Mutating a minibinder against an Activator of Hsp90 ATPase homologue 1/2-like C-terminal domain-containing protein from Bacteroidota

Target sequence: MEENEWSKFRLRVNINADITAAYEAWSSPQALESWFLRKAIFKDAQGNIKDSQAAIEEGDTYEWYWHGYPDSIVEKGTILKANGKDVFSFTFSLKCPVTISIYPEAGETIVELIESNLPTDRENGLKYFVGDSRGWIFYMANLKSILEGGLDLRNKKPDLTDVITS

Starting binder sequence: STYLSVQLDEDLLLEVELDGDTVTYIDDGEVYETTLEEFIEFIREGDYENGEEVEEFLRKLHNR

All structures and outcomes here are computed predictions of the interface, and none has been checked by experiment.

Trial 1. The starting binder is the first template, the best design so far on which mutations are made. With phenylalanine in place of Gln7 and glutamine in place of Glu17, the predicted effect is negative. In the template, Gln7 hydrogen-bonds to target Lys76 and Glu17 forms a salt bridge with target Lys127. The variant cannot be placed reliably on the target, perhaps because both lysines lose a favorable interaction.

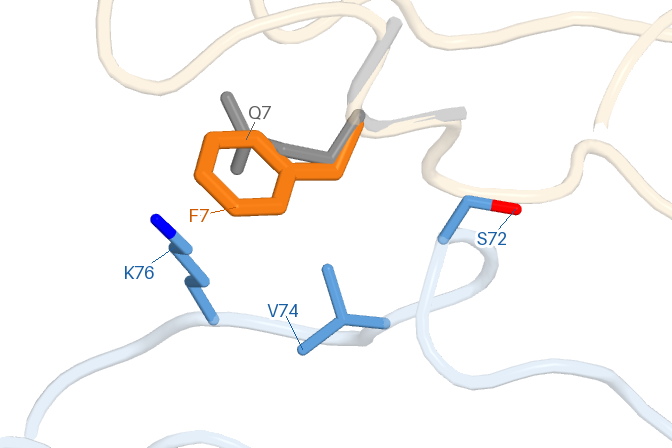
Phenylalanine in place of Gln7 near target Ser72, Val74 and Lys76, with the old side chain gray, the new one orange and target residues blue. Each close-up shows one of several predicted models, with close polar atoms joined by dashes; some don't hold up in repeat predictions, and the text doesn't count them.

Trial 2. Aspartate in place of Leu13 and lysine in place of Glu33 have a positive predicted effect. Leu13 only grazes target Val74 and Lys76, whereas Asp13 rests against that lysine in a salt bridge. Binder Gln7 loses its hydrogen bond to the same lysine, and binder Phe57 gains contact with target Thr161. Position 33 makes no steady contact before or after, so the salt bridge is the likelier explanation, though it is not tested alone. Both mutations enter the template.

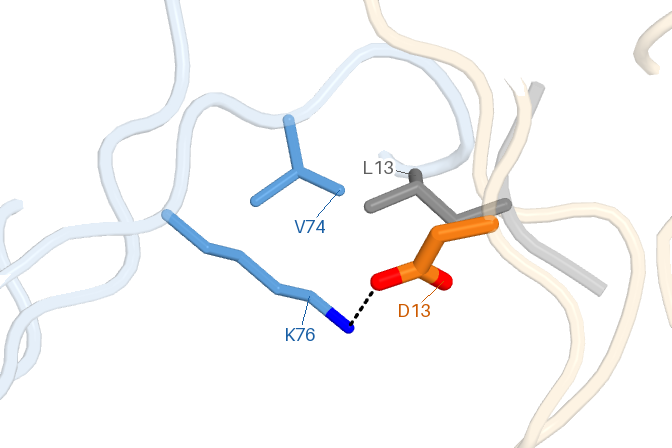
Aspartate in place of Leu13, beside target Val74 and Lys76.

Trial 3. For serine in place of Val6 and tyrosine in place of Arg64, the predicted effect is strongly negative. Val6 lies against target Ile73, and Arg64 pairs with target Asp162. No dependable model of the complex emerges. The loss of a hydrophobic contact, a charge pair or both could be responsible.

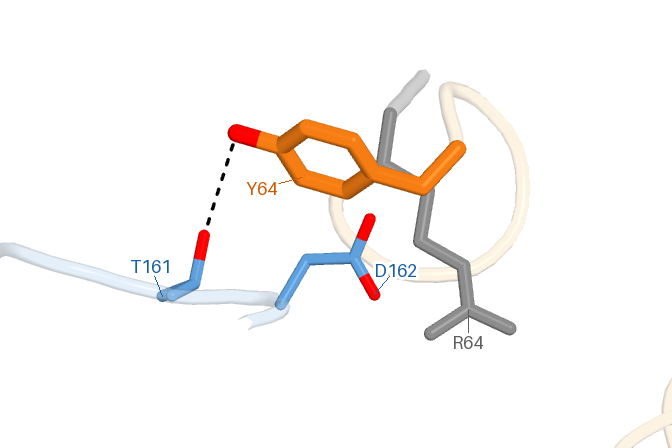
Tyrosine in place of Arg64, near target Thr161 and Asp162.

Trial 4. Arginine goes in place of Leu4 and glutamate in place of Gln7, and the predicted effect is positive. Leu4 touches target Tyr69 and Ile73; Arg4 gives up the isoleucine but stays against the tyrosine and hydrogen-bonds to it. Glu7 keeps the backbone hydrogen bond to target Ser72 and adds a salt bridge to target Lys76, which now has acidic partners on neighboring binder strands. Elsewhere, binder Tyr3 and Glu15 gain hydrogen bonds to target Asn124 and Tyr128, respectively. Either mutation may contribute, and both are carried forward.

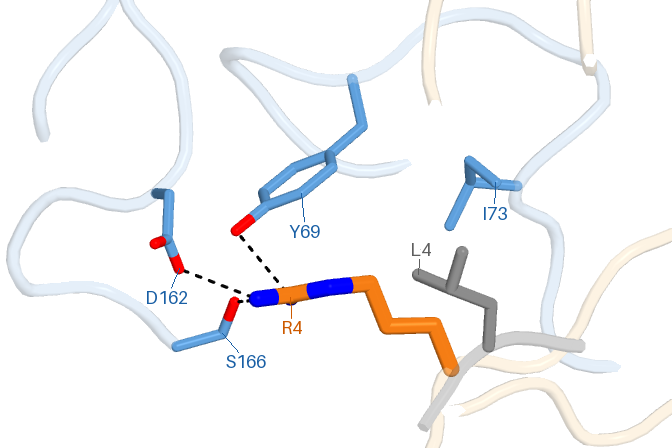
Arginine in place of Leu4, with target Tyr69, Ile73, Asp162 and Ser166.

Trial 5. Aspartate in place of Glu7, with leucine in place of Asp13, has a large negative predicted effect. Both original residues form salt bridges with target Lys76, and the variant has no trustworthy placement. Leucine cannot pair with a charge, and the shorter aspartate may not reach from position 7.

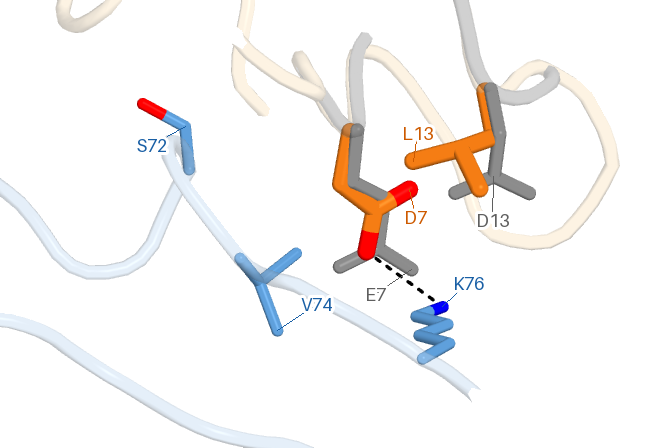
Aspartate in place of Glu7 and leucine in place of Asp13, near target Ser72, Val74 and Lys76.

Trial 6. With isoleucine in place of Glu7 and aspartate in place of Glu17, the predicted effect is sharply negative. Ile7 keeps the backbone bond and lies against target Ser72 and Val74, but the salt bridge to target Lys76 is gone. Asp17 still pairs with target Lys127, while binder Tyr3 and Ser5 lose hydrogen bonds to target Asn124 and Glu75. Added nonpolar contact apparently does not make up for these losses.

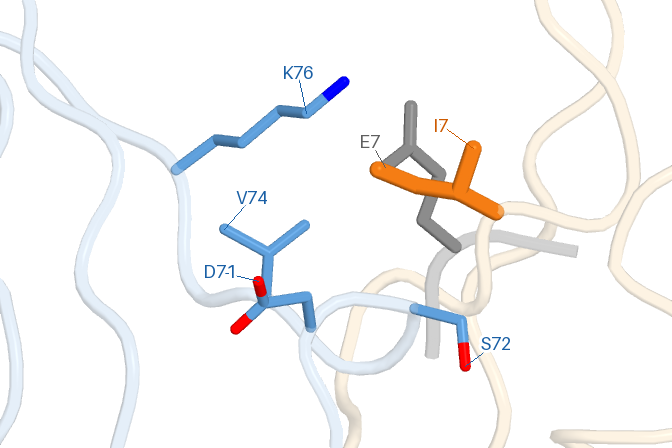
Isoleucine in place of Glu7, among target Asp71, Ser72, Val74 and Lys76.

Trial 7. Phenylalanine in place of Tyr3 and threonine in place of Val31 give a strongly negative predicted effect. Tyr3 nestles against target Asn124, Lys127 and Tyr128 on a helix and hydrogen-bonds to the asparagine, which Val31 only brushes. The variant's position on the target is uncertain. The missing hydroxyl may matter, although the threonine cannot be ruled out.

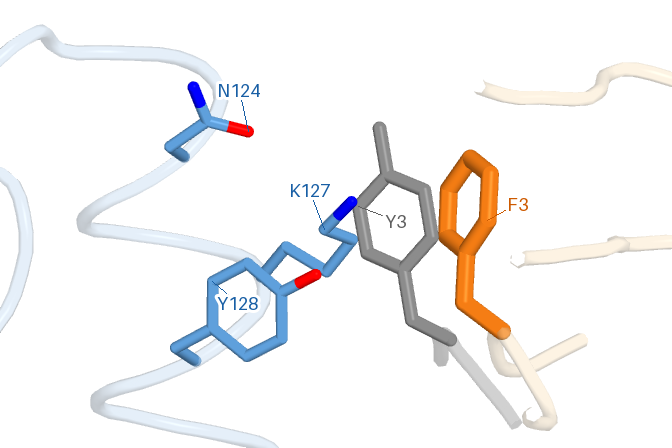
Phenylalanine in place of Tyr3, beside target Asn124, Lys127 and Tyr128.

Trial 8. The binder receives histidine in place of Phe57 and asparagine in place of Arg64; the predicted effect is very negative. Phe57, on the second helix, covers target Tyr69, Pro70 and Ile73, while Arg64 lies against target Thr161 and Asp162. No convincing complex is predicted. A smaller, more polar ring plausibly suits the hydrophobic patch less well, and asparagine lacks arginine's reach and charge.

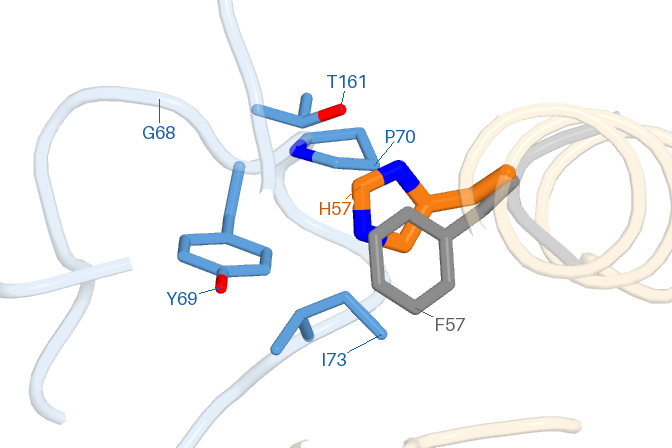
Histidine in place of Phe57, with target Tyr69, Pro70, Ile73 and Thr161.

Trial 9. For glutamine in place of Glu17 and threonine in place of Ile26, the predicted effect is large and negative. The mutations neutralize the partner of target Lys127 and shrink a hydrophobic side chain that touches target Tyr128. As in trial 1, a variant containing Gln17 cannot be placed reliably, which suggests that the charge matters, though neither trial isolates it.

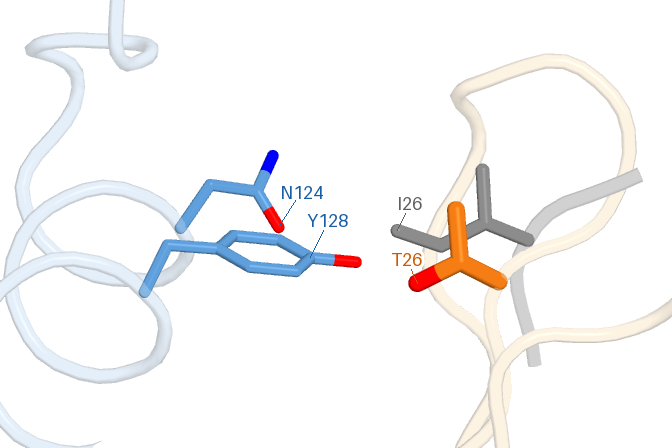
Threonine in place of Ile26, near target Asn124 and Tyr128.

Trial 10. Tyrosine in place of Arg4 and asparagine in place of Glu15 produce a positive predicted effect. Tyr4 gives up the hydrogen bond to target Tyr69 but lies against both that ring and target Ile73. Asn15 no longer touches target Leu94, yet keeps the hydrogen bond to target Tyr128 and removes a negative charge close to target Glu75. Better hydrophobic fit and less repulsion may both help, even as binder Val6 and Ile26 loosen their contacts. Both mutations join the template.

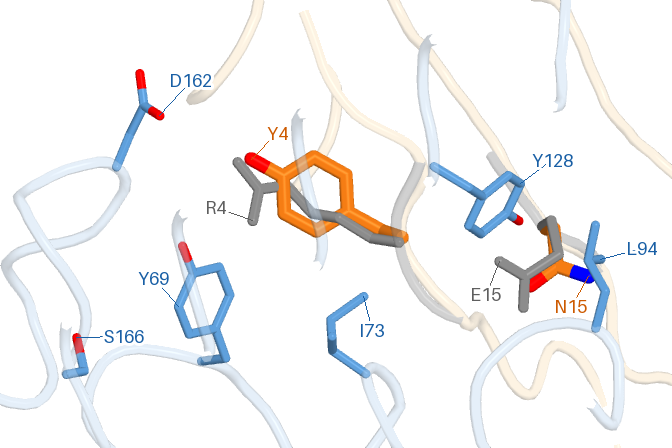
Tyrosine in place of Arg4 and asparagine in place of Glu15, with target Tyr69, Ile73, Leu94 and Tyr128.

Trial 11. With proline in place of Glu53 and methionine in place of Phe57, the predicted effect is strongly negative. Glu53 touches target Pro70 and hydrogen-bonds to the backbone and side chain of target Ser72, beside the patch under Phe57. The binding geometry becomes unclear. Proline cannot make those bonds and may distort the helix, while methionine offers no flat ring.

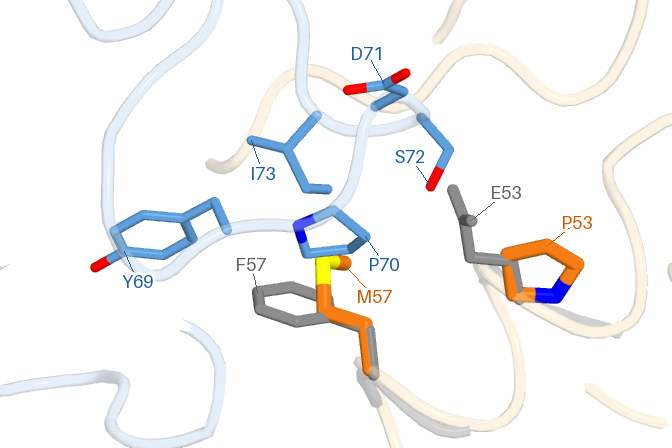
Proline in place of Glu53 and methionine in place of Phe57, overlaid on the template's pose beside target residues Tyr69 through Ile73.

Trial 12. Threonine in place of Asp13 and lysine in place of Glu17 have a sharply negative predicted effect. The salt bridges from these positions to target Lys76 and Lys127 both disappear. Thr13 makes no lasting contact, Lys17 pairs with target Glu123 instead, and the binder shifts, loosening its Tyr3 from the target helix. The new charge pair seems a poor exchange.

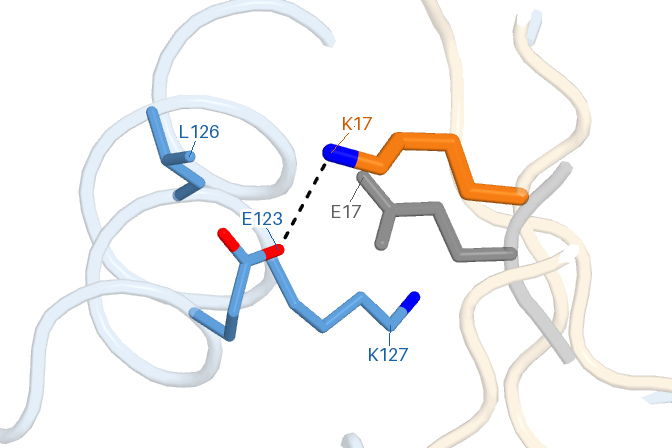
Lysine in place of Glu17, near target Glu123, Leu126 and Lys127.

Trial 13. Arginine stands in place of Ser5 and tyrosine in place of Val54, with a very negative predicted effect. Ser5 pairs backbone to backbone with target Val74 and hydrogen-bonds to target Glu75; Val54 scarcely reaches target Ser72. The prediction settles on no reliable arrangement, possibly because the larger side chains crowd the paired strands.

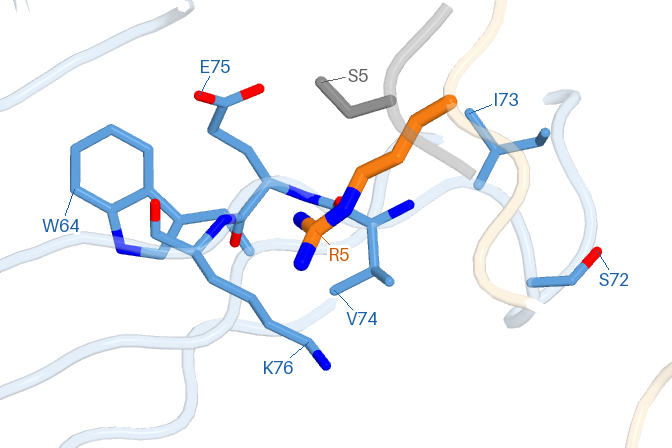
Arginine in place of Ser5, overlaid on the template's pose near target Trp64, Val74 and Glu75.

Trial 14. For alanine in place of Val6 and threonine in place of Val31, the predicted effect is strongly negative. In this template Val6 only skims target Ser72 and Ile73, and Val31 rests on target Asn124. These modest contacts do not readily explain why no credible complex is found. The valines may also support the binder's own sheet.

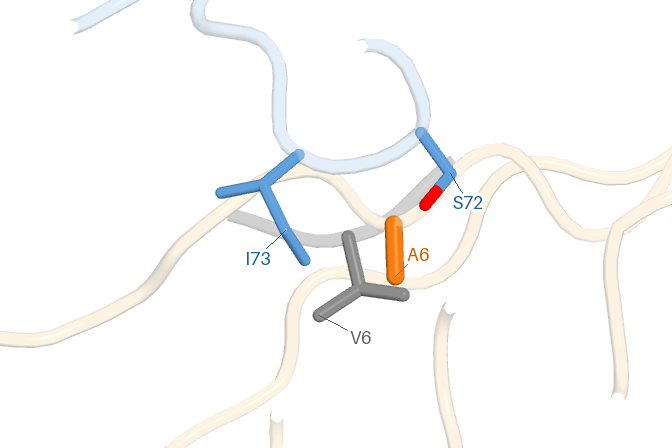
Alanine in place of Val6, beside target Ser72 and Ile73.

Trial 15. Glutamine in place of Glu7 and glutamate in place of Leu61 bring a large negative predicted effect. Gln7 retains the backbone bond to target Ser72 but cannot form the salt bridge to target Lys76. Leu61 touches target Asp162, whereas Glu61 has no stable contact, perhaps because like charges repel. Binder Tyr3 also switches its hydrogen bond from target Asn124 to target Asp132, and binder Asn15 loses its bond to target Tyr128.

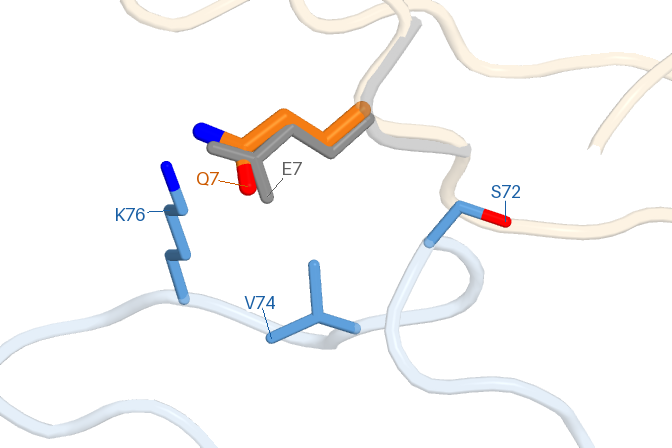
Glutamine in place of Glu7, with target Ser72, Val74 and Lys76.

Trial 16. With arginine in place of Glu7 and tyrosine in place of Phe57, the predicted effect is very negative. The variant cannot be positioned with confidence. Judging from the template, Arg7 would face the like charge of target Lys76, and Tyr57 would bring a hydroxyl to the largely nonpolar patch around target Pro70.

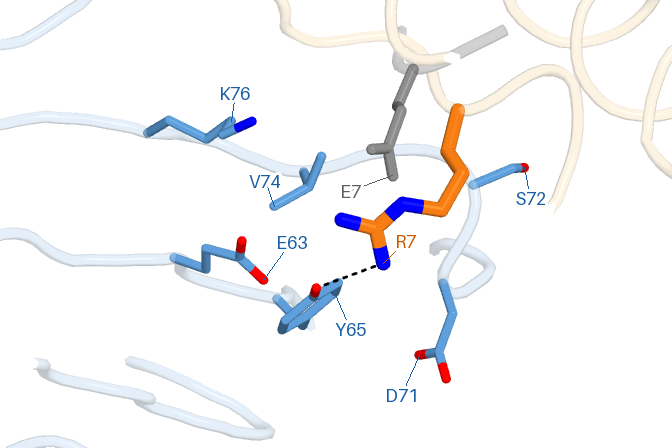
Arginine in place of Glu7, among target Glu63, Tyr65, Asp71, Ser72, Val74 and Lys76.

Trial 17. Valine in place of Ser5, paired with glutamate in place of Arg64, has a strongly negative predicted effect. Valine has no hydroxyl to offer target Glu75, and glutamate reverses the charge that pairs with target Asp162. Either could explain the absence of a well-defined complex.

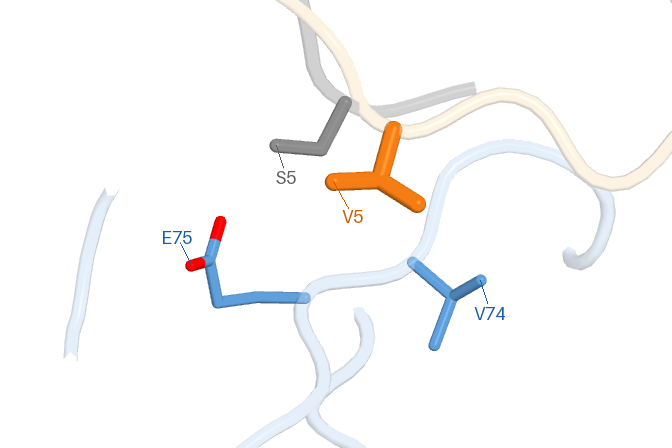
Valine in place of Ser5, beside target Val74 and Glu75.

Trial 18. Tyrosine goes in place of Lys33 and asparagine in place of Glu53, and the predicted effect is sharply negative. In the current template Lys33 forms a salt bridge with target Glu123, which Tyr33 reduces to a hydrogen bond. Asn53 hardly meets target Ser72, probably being too short to reproduce glutamate's bonds. Binder Asn15 also loses its hydrogen bond to target Tyr128.

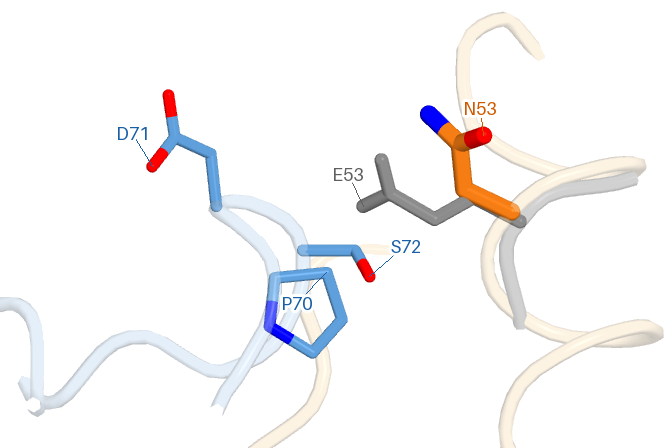
Asparagine in place of Glu53, near target Pro70, Asp71 and Ser72.

Trial 19. For leucine in place of Glu53 and lysine in place of Arg64, the predicted effect is strongly negative. No reliable binding geometry results. Lysine preserves the charge facing target Asp162, so suspicion falls more on leucine, whose side chain cannot hydrogen-bond to target Ser72, but arginine's shape may matter too.

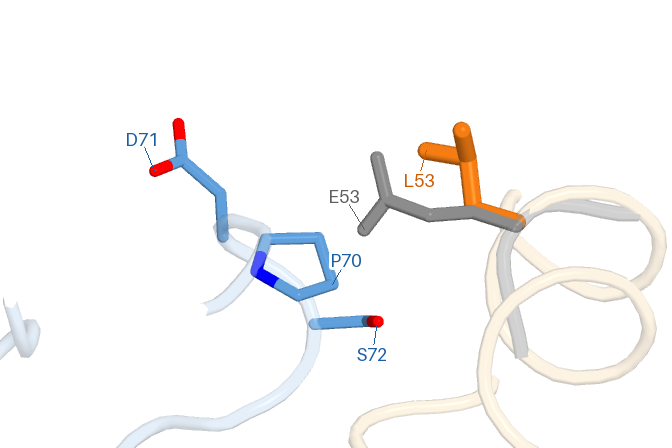
Leucine in place of Glu53, overlaid on the template's pose near target Pro70, Asp71 and Ser72.

The best design overall is the template from trial 10, carrying Tyr4, Glu7, Asp13, Asn15 and Lys33. Its interface is modelled with confidence and is predicted to be far better than that of the starting binder.

Final binder sequence: STYYSVELDEDLDLNVELDGDTVTYIDDGEVYKTTLEEFIEFIREGDYENGEEVEEFLRKLHNR

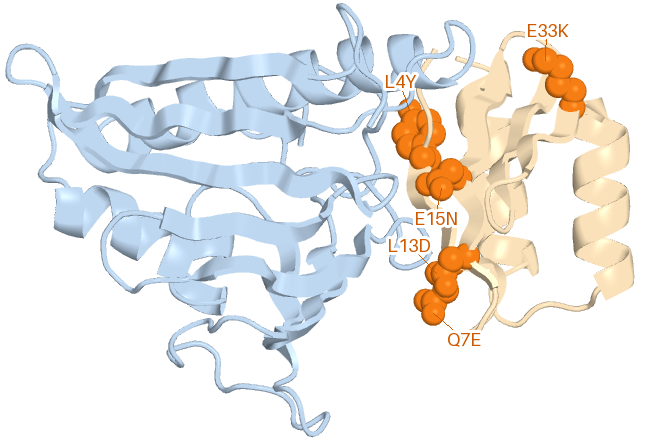
The whole final complex, with the target pale blue, the binder pale orange and side chains that differ from the start as orange spheres.

The predictions favor a binder whose first strand pairs its backbone with target Val74 and Ser72 through positions 5 and 7, surrounded by complementary charges. Binder Glu7 and Asp13 share target Lys76, Glu17 meets target Lys127, Lys33 meets target Glu123, and Arg64 meets target Asp162.

They also favor aromatic rings, binder Tyr4 and Phe57, over target Tyr69 and Ile73, with nonpolar side chains retained at binder positions 6, 31 and 61. Hydrogen bonds complete the interface: Tyr3 to target Asn124, a small Ser5 to target Glu75, a neutral Asn15 to target Tyr128, and Glu53 to target Ser72.

The predictions argue against removing or reversing the acids that face the target's lysines, placing acids near target Glu75 or Asp162, adding bulk at binder position 5, and giving up binder Tyr3, Glu53 or Phe57. Because every trial changes two residues, each preference for a single position remains an inference.